Mutating a minibinder against a Mesosutterella integrase domain protein

The starting design was a helical minibinder of 63 residues, set against the integrase catalytic domain-containing protein of Mesosutterella multiformis. All structures and outcomes here were computed rather than measured, so every effect on binding is a prediction.

The target, possibly one domain of the full protein: MTERRGKIQITHSIEERPLEAQNRSRLGDWEGDTVIGKKGGACLTTLVDRKSGFLCGGKTASKTAADVSAVIEKSLSDKDLRTITVDRGKEFSWAEKLEKDLRTKVYFCLPHHPWEKGSNENTNGLLRDFFPKGMSIDKISQAEVQKRFNALNFRPRKRLNWKCPAEVFYSVTLHLI

The starting binder: SEEEERKRRVREVKREALEFAANNDEKVAKKVLKEIAKLPKGLNDPDKAMKILKEGMKKVMGV

Co-folded model of the target and the binder:
């Protein structure tokens, strides 16, 4: 374990990730990330299912391993869960605990490979329409955060043949268009 | 055509239910989506669709 030198100890490299997670062919392969508000304040933990684009997670009191892990566990404990992929941020340094508590595997992106987090990058960009950089999240309720997550989950997406993420995630057809 | 207009109206009823779902937590939103998915395939009666969904949303909210 080398965390004592300012680097976190990872559990698994993304190179070990199952083919189905890599090619987005199944539900339950999640990408985790954080969306920062004001420095030192609350943030958002985002979890995006690679196949469906479905977004869950929520308001997180601080960008710490403890607070972020708690939101991940709460958000995924009742969902289809195969894998979690994160970058090498210190907020993900409790990956071993997550693996034990959720009975899953956590994969870490290679350093400086931003393309490995494409789902979160797209979703977090859309979230910035609601939560601009530097905006304090401290005063935003979890209910308001959930309302914005729902709005993204009900938005039809071109890559899903104009289904919304919720339709793919819940395996329902709504014929919205 | 009148059939196409009725189908369009049914889609509008579904979008109203989705807006209701968007203002609620994930558990409630999931239940509302499932109520929308229960509408008969090809239903072209917007008044019937509205009545069914209003009753479904009442049950989801516990009223």
């Amino acid at each position: 374990m080398t965390e004592r030198r300012g680097k976190i100890q990872i559990t698994h490299s993304i190179e070990e990730r199952p083919l189905e997670a890599q090619n987005r062919s199944r539900l339950g392969d999640w990408e985790g990330d954080t969306v920062i508000g004001k420095k030192g304040g609350a943030c958002l933990t985002t979890l995006v299912d690679r196949k469906s684009g479905f977004l869950c997670g929520g308001k997180t009191a601080s960008k710490t391993a403890a607070d972020v892990s708690a939101v991940i566990e709460k958000s995924l404990s009742d969902k289809d869960l195969r894998t979690i992929t994160v970058d090498r941020g210190k907020e993900f340094s409790w990956a071993e605990k997550l693996e034990k508590d959720l009975r899953t595997k956590v994969y870490f992106c290679l350093p400086h490979h931003p393309w490995e987090k494409g789902s979160n990058e797209n979703t977090n960009g859309l979230l910035r329409d609601f939560f601009p950089k530097g905006m304090s999240i401290d005063k935003i309720s979890q209910a308001e955060v959930q309302k914005r997550f729902n709005a993204l989950n009900f938005r039809p997406r071109k890559r899903l043949n104009w289904k919304c993420p919720a339709e793919v995630f819940y395996s329902v057809t709504l014929h919205l268009i | 055509s009148e059939e196409e207009e009725r189908k369009r109206r049914v889609r509008e009823v579904k979008r109203e239910a989705l807006e209701f779902a968007a203002n609620n937590d994930e558990k409630v939103a999931k239940k509302v989506l499932k109520e929308i998915a229960k509408l008969p395939k090809g239903l072209n009666d917007p008044d019937k669709a509205m009545k069914i969904l209003k009753e479904g949303m009442k049950k989801v909210m516990g009223v």

The binder sat with its first two helices against the target's C-terminal region. On helix 1, R11 lay against target I177, while K14 and R15 hydrogen-bonded to the backbone of the target's tail at L174 and L176. Binder L18, A21 and A22 gathered around target F154, with L18 also reaching L176. At the turn, the backbones of binder A22 and N24 hydrogen-bonded to target N150, and binder N23 to target K147. On helix 2, E26 rested on target F54 and formed a salt bridge with target K79. Binder K30, L33, I36 and A37 then covered a hydrophobic stretch made of target F154, Y170, V172 and L174. This design was the first baseline, the best so far, on which mutants were built and against which they were judged.

The K14L/R15Q change seemed to hurt predicted binding badly. Both helix 1 residues had hydrogen-bonded to the target's tail, and the mutant could no longer be placed with confidence. Leucine has no side-chain donor and glutamine is shorter than arginine and uncharged, so either could have loosened the hold on that backbone.

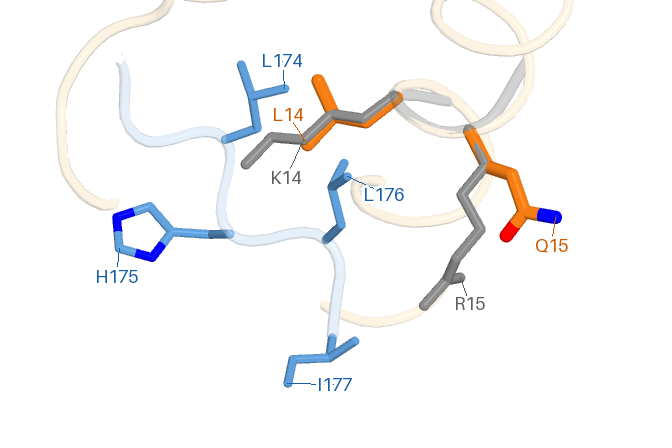
K14L/R15Q laid onto the earlier design's pose beside target L174 to I177, with old side chains gray, new ones orange and target residues blue. Dashes in these pictures mark polar contacts in a single prediction; only those that persist from model to model count as bonds in the text.

The A22G/I36Y variant brought no predicted gain or loss, and the baseline stood. Binder G22 kept the backbone hydrogen bond to target N150 but, lacking a methyl group, gave up target F154. On helix 2, Y36 lay against target L174 as isoleucine had. The pose also shifted: binder V10 met target L176, and binder K14 gained packing on target L174 and a salt bridge to E167. Meanwhile binder R15 and L18 let go of target L176, and binder N23 lost its hydrogen bond to target K147. The gains and losses may simply have cancelled.

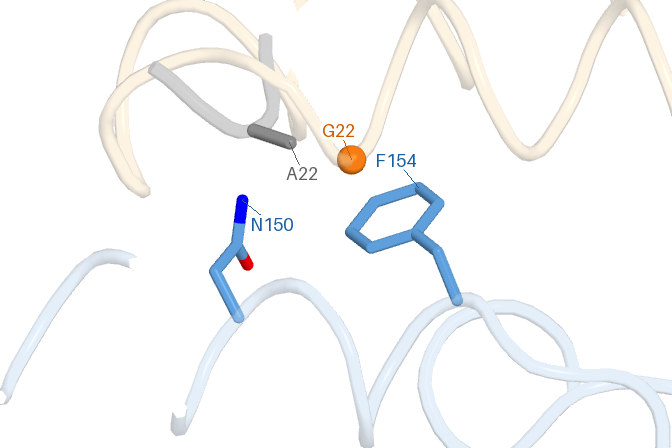
A22G with target N150 and F154.

With R11W/L18I engineered into the binder, the target was predicted to find it a far looser partner. No reliable pose remained. Tryptophan put a rigid ring where the flexible binder R11 had lain along target I177, and isoleucine moved the branch point of a side chain fitted against target F154 and L176. Either change of shape could have been responsible.

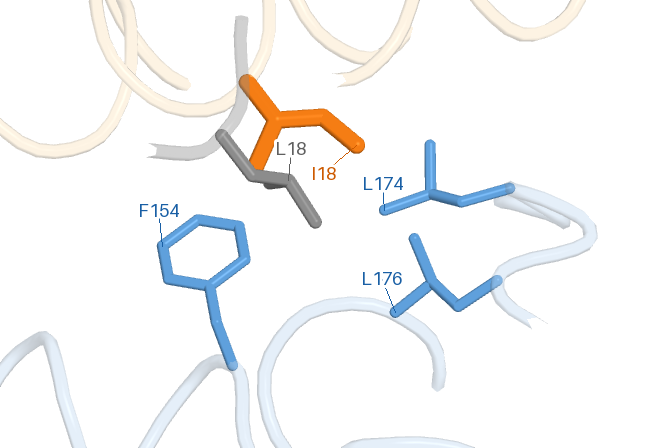
L18I with target F154, L174 and L176.

Against the target, the D25Y/K30R form was computed to perform far worse than the baseline. Binder D25, in the loop between the helices, had only grazed target Q146, while K30 on helix 2 had lain against target Y170. Tyrosine may have crowded the turn, or arginine may have suited the Y170 ring less well, but there was no trustworthy pose to judge from.

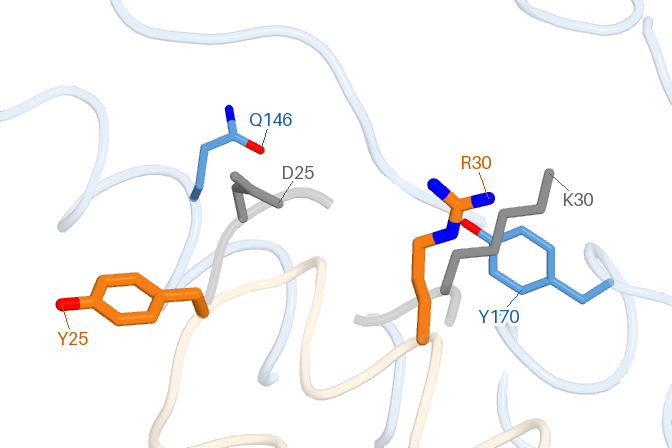
K30R and D25Y with target Q146 and Y170.

The R15L/K30D change appeared to do heavy damage to modelled binding. The binder's placement became uncertain. Leucine could not supply an arginine-like hydrogen bond to the backbone of target L176, and aspartate lacked the long aliphatic stem that binder K30 had offered target Y170, so both were plausible culprits.

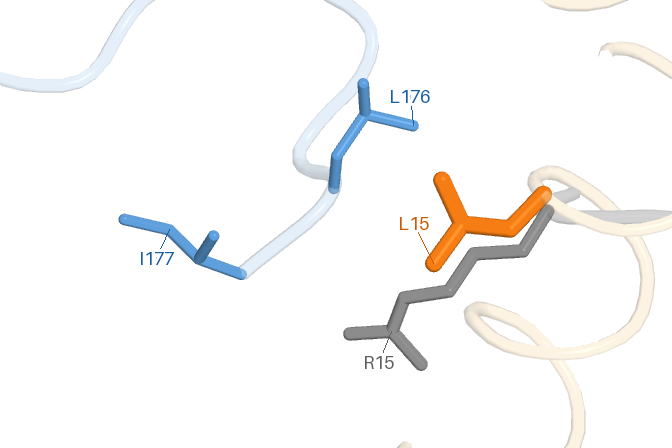
R15L laid onto the earlier design's pose, with target L176 and I177.

The D25S/V63R variant was a keeper, predicted to bind the target better, and it became the baseline. In the binder's loop, S25 brushed target Q146 and N150, where aspartate had brushed only Q146. Position 63, the binder's C-terminus, made no lasting target contact as valine or as arginine. The contacts did not explain the gain, and neither mutation could be credited alone.

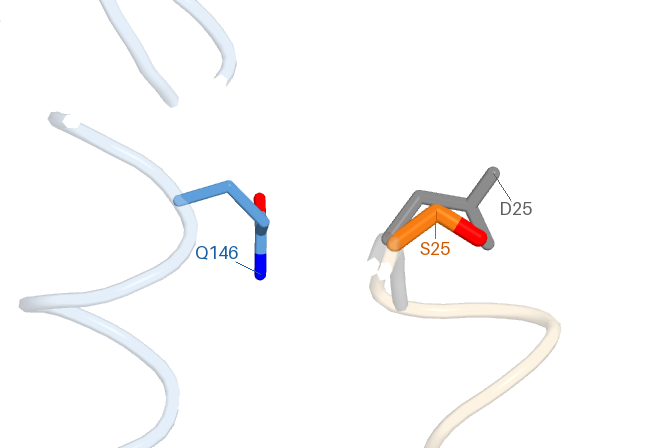
D25S with target Q146.

Once L18D/S25Y was built in, the binder was expected to be a much looser partner. It had no dependable pose. Aspartate at binder position 18 would bring a charge against target F154 and L176, which is usually costly on so greasy a surface. Tyrosine at loop position 25 had now appeared in two heavy losses, though never on its own.

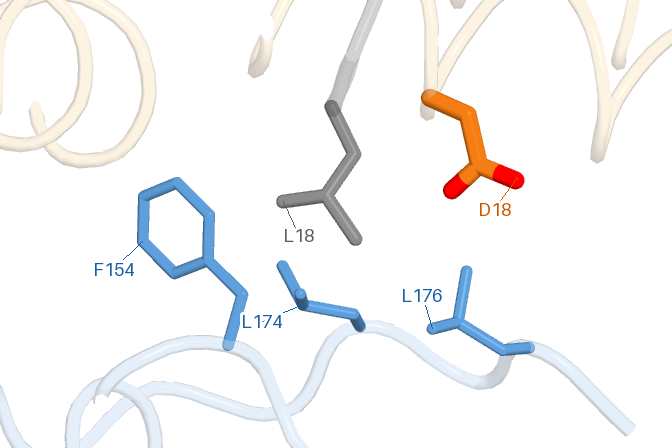
L18D laid onto the earlier design's pose, with target F154, L174 and L176.

The K14M/E26G form fell far below the baseline in predicted binding. Binder K14 had been hydrogen-bonding to the backbone of target L174 and H175, which a methionine side chain cannot do. Glycine removed everything that binder E26 had presented to target F54 and K79, and it may also have weakened the start of helix 2. With both ends of the interface altered, no convincing complex emerged.

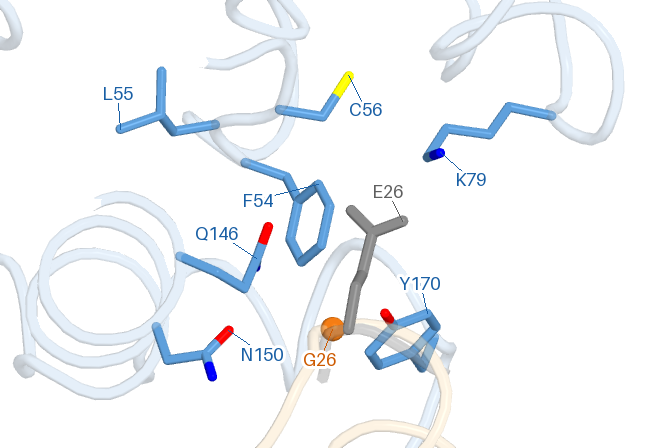
E26G laid onto the earlier design's pose, with target residues including F54, K79 and Y170.

The K14H/N23G change seemed to weaken predicted binding severely. The pose was left unresolved. Histidine may have been too short to reach the target's tail backbone as binder K14 had, and glycine at the end of helix 1 removed the asparagine that had both lain against target K147 and hydrogen-bonded to it.

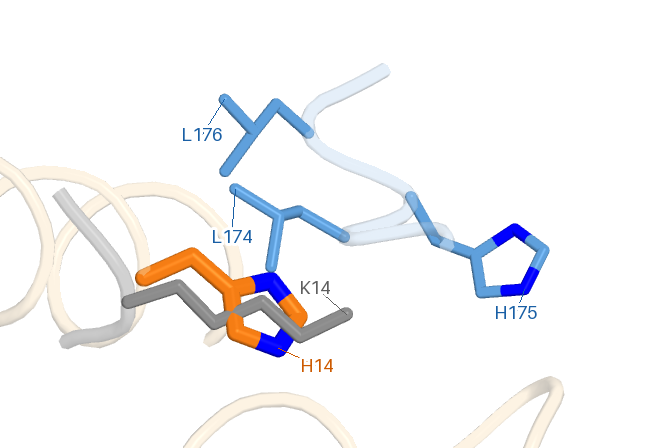
K14H laid onto the earlier design's pose, with target L174, H175 and L176.

The E26D/I36A variant was one to drop, with far worse computed binding. Both mutations shortened side chains on helix 2, and the binder found no secure position. Aspartate kept the charge of binder E26 but perhaps not the reach to cover target F54 and pair with K79, while alanine offered target L174 much less surface than isoleucine had.

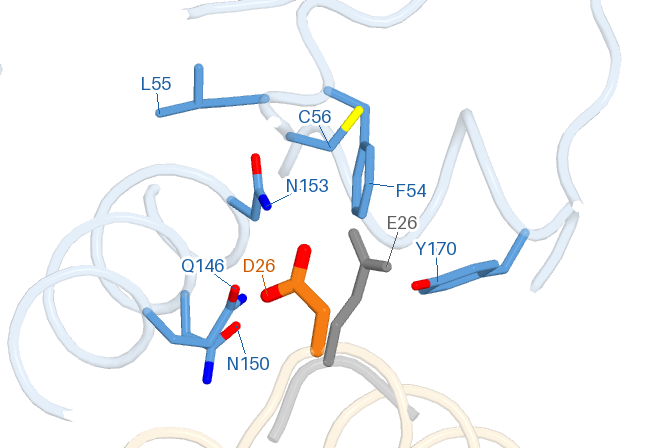
E26D laid onto the earlier design's pose, with target residues including F54, N150 and Y170.

With K14R/A29L in place, the target was predicted to hold the binder far more loosely. Binder A29, on helix 2, had sat just within reach of target N150 and F154, so there may have been no room for leucine. Arginine kept the charge of binder K14 but changed the geometry of its donors beside the target's tail. The modelled complex was too uncertain to separate these possibilities.

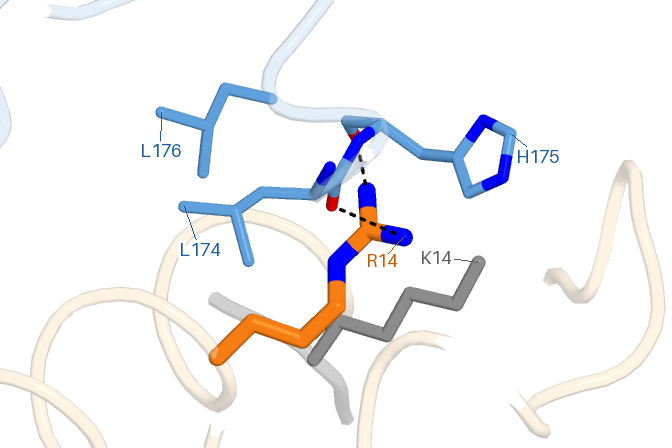
K14R with target L174, H175 and L176.

Against the target, the N23D/A29E form was predicted to do much worse than the baseline. An aspartate at binder position 23 might look like a natural partner for target K147, but this mutant gave no credible pose. Glutamate at binder position 29 would push bulk and charge toward target F154, which could have outweighed any benefit, or the asparagine itself may have been needed.

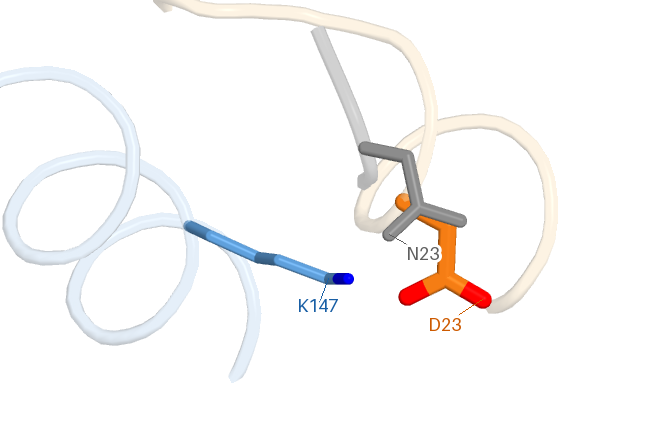
N23D with target K147.

The R15M/K27R change seemed to hurt predicted binding, and it was not kept. Binder M15 made no consistent target contact, so the hydrogen bond to the backbone of target L176 was gone, and binder R11, a helical turn away, came off target I177. On helix 2, R27 only skimmed target D78, as lysine had. That pointed to position 15 as the likelier cause, perhaps because its arginine helped hold the target's tail against helix 1.

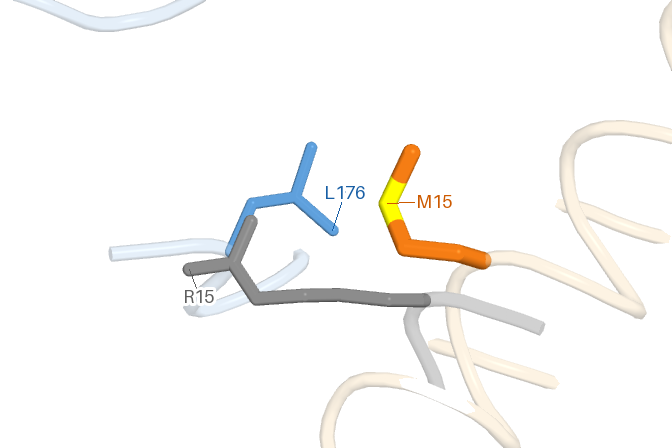
R15M with target L176.

The R15L/L18K variant was a discard, expected to bind far worse. It removed the same arginine from helix 1 and put a positive charge where binder L18 had met target F154 and L176. No pose could be trusted. Charges of both signs at binder position 18 had now accompanied large losses, consistent with a site that needs a hydrophobic residue.

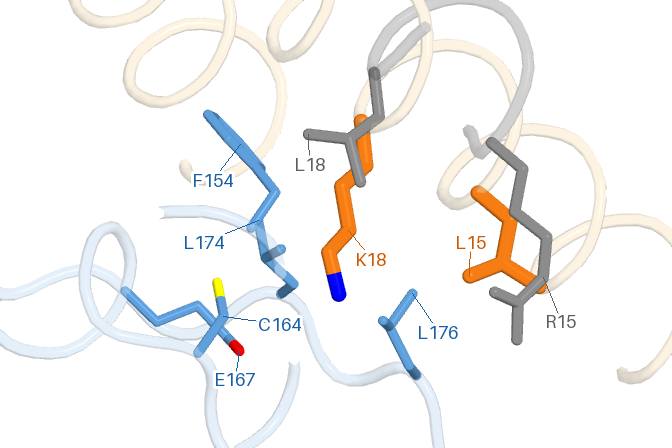
L18K and R15L with target F154, C164, E167, L174 and L176.

With S25D/K34L engineered in, the target was predicted to find the binder a tighter partner, and this became the baseline. Binder position 25 returned to its original aspartate, still only brushing target Q146 and N150, and L34 on helix 2 grazed target V172 as lysine had. Leucine may have been more at home beside that nonpolar residue, but the contacts showed no clear reason for the gain. The binder now differed from the start only by K34L/V63R, so serine at 25 was not needed to improve on it.

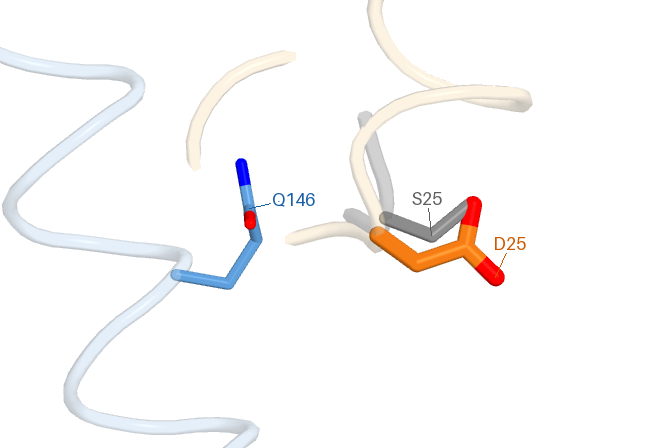
S25D with target Q146.

Against the target, the V28I/L33V form was computed to perform better than the baseline, and both helix 2 mutations were carried forward. Binder position 28 had no persistent target contact before or after. Binder L33 had touched target F154, Y170 and L174, and the smaller valine kept F154 and L174 while giving up Y170. Valine may have let the helix seat more comfortably, or isoleucine may have helped the binder's own packing, but the two were not tested apart.

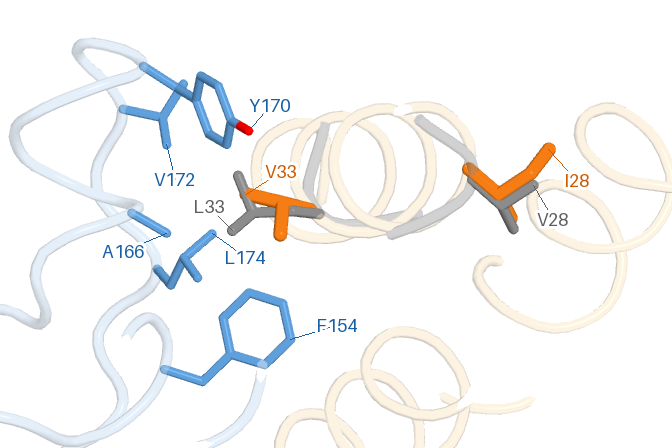
L33V and V28I with target F154, A166, Y170, V172 and L174.

The K14H/A22T change appeared to reduce modelled binding. Near the turn, the interface actually grew: binder T22 kept alanine's contacts and added packing against target N150 and A151, and the backbone of binder A21 gained a hydrogen bond to N150. At the tail, however, binder H14 only skimmed target L174 and H175, where lysine had hydrogen-bonded to L174 and lain against L176. Binder R11 also left target L176 and I177, and binder R15 lost its bond to L176. The extra contact at the turn apparently could not pay for releasing the tail.

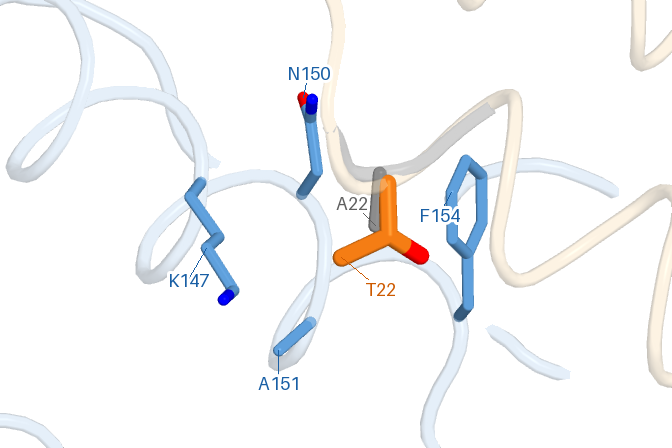
A22T with target K147, N150, A151 and F154.

The A29M/K30N variant was dropped, its predicted binding far weaker. Methionine put a long side chain where binder A29 had just reached target N150 and F154, and asparagine replaced the lysine stem on target Y170 with a short polar group. As with the other enlargements of binder position 29, no well-defined pose resulted, although each had come with a second mutation.

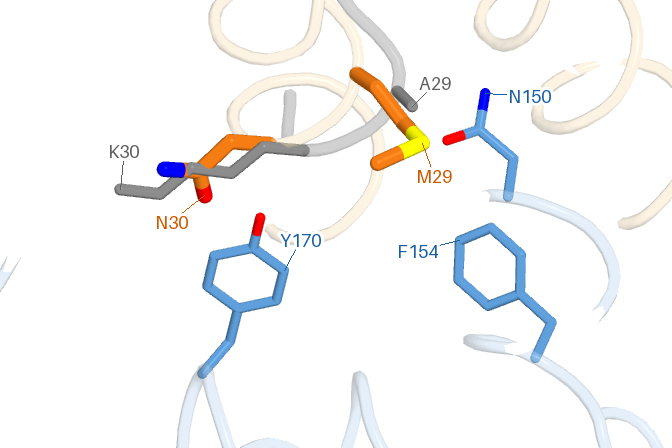
A29M and K30N with target N150, F154 and Y170.

With E26G/V33M introduced, the binder was expected to be a far looser partner, and the baseline stayed. Binder M33 kept target F154 and L174 and spread onto A166, Y170 and V172, but binder G26 lost both target F54 and the salt bridge to K79. Elsewhere, binder A21 came off target F154, binder A37 came off target V172, and binder N23 lost its hydrogen bond to target K147. Methionine may have propped the surfaces apart, the missing glutamate may have freed one end, or both.

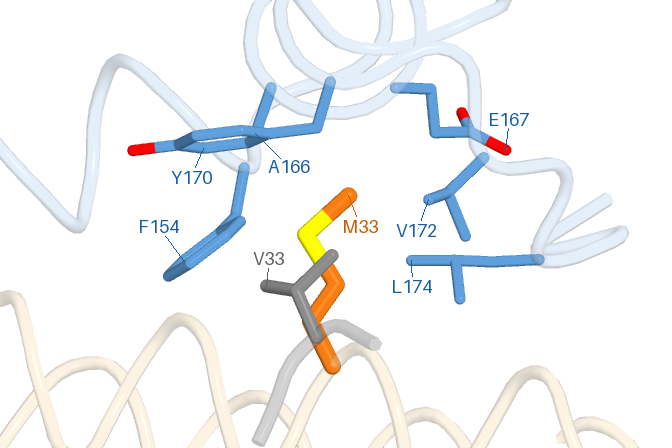
V33M with target F154, A166, E167, Y170, V172 and L174.

The best design overall therefore carried V28I/L33V/K34L/V63R. It was predicted to bind far better than the start, and its interface was modelled with confidence.

Its sequence: SEEEERKRRVREVKREALEFAANNDEKIAKKVVLEIAKLPKGLNDPDKAMKILKEGMKKVMGR

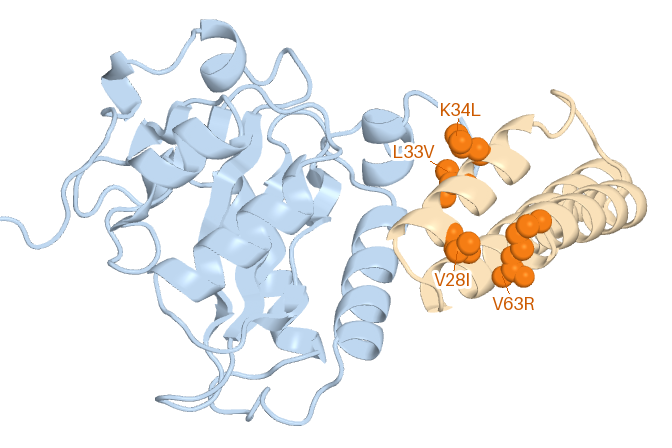
The whole final complex, with the target pale blue, the binder pale orange and the side chains of V28I/L33V/K34L/V63R as orange spheres.

The predictions favored a binder with a closely fitted hydrophobic center and polar anchors on either side, although the mutations always came in pairs, so the preference at any one position is an inference. In the center, target F154, V172, L174 and L176 were best served by small and medium aliphatic side chains: binder L18, A21, A22, V33, I36 and A37, with alanine left at 29. The target's tail favored long, basic residues on helix 1, with K14 and R15 bonding to its backbone and R11 lying over L176 and I177. On the other side, the best models kept binder E26 against target F54 and K79, binder N23 against target K147, the backbone of the turn against target N150, and binder K30 along target Y170.

The predictions argued against charge at binder position 18, bulk at 25 or 29, shorter side chains at 26, and replacing K14, R15, N23 or K30. Even conservative swaps at these anchors appeared in large losses, and added packing at 22 or 33 did not rescue mutants that had lost an anchor. The predicted gains came from mutants that left the anchors alone and changed peripheral positions, in one case together with a modest trim of the center.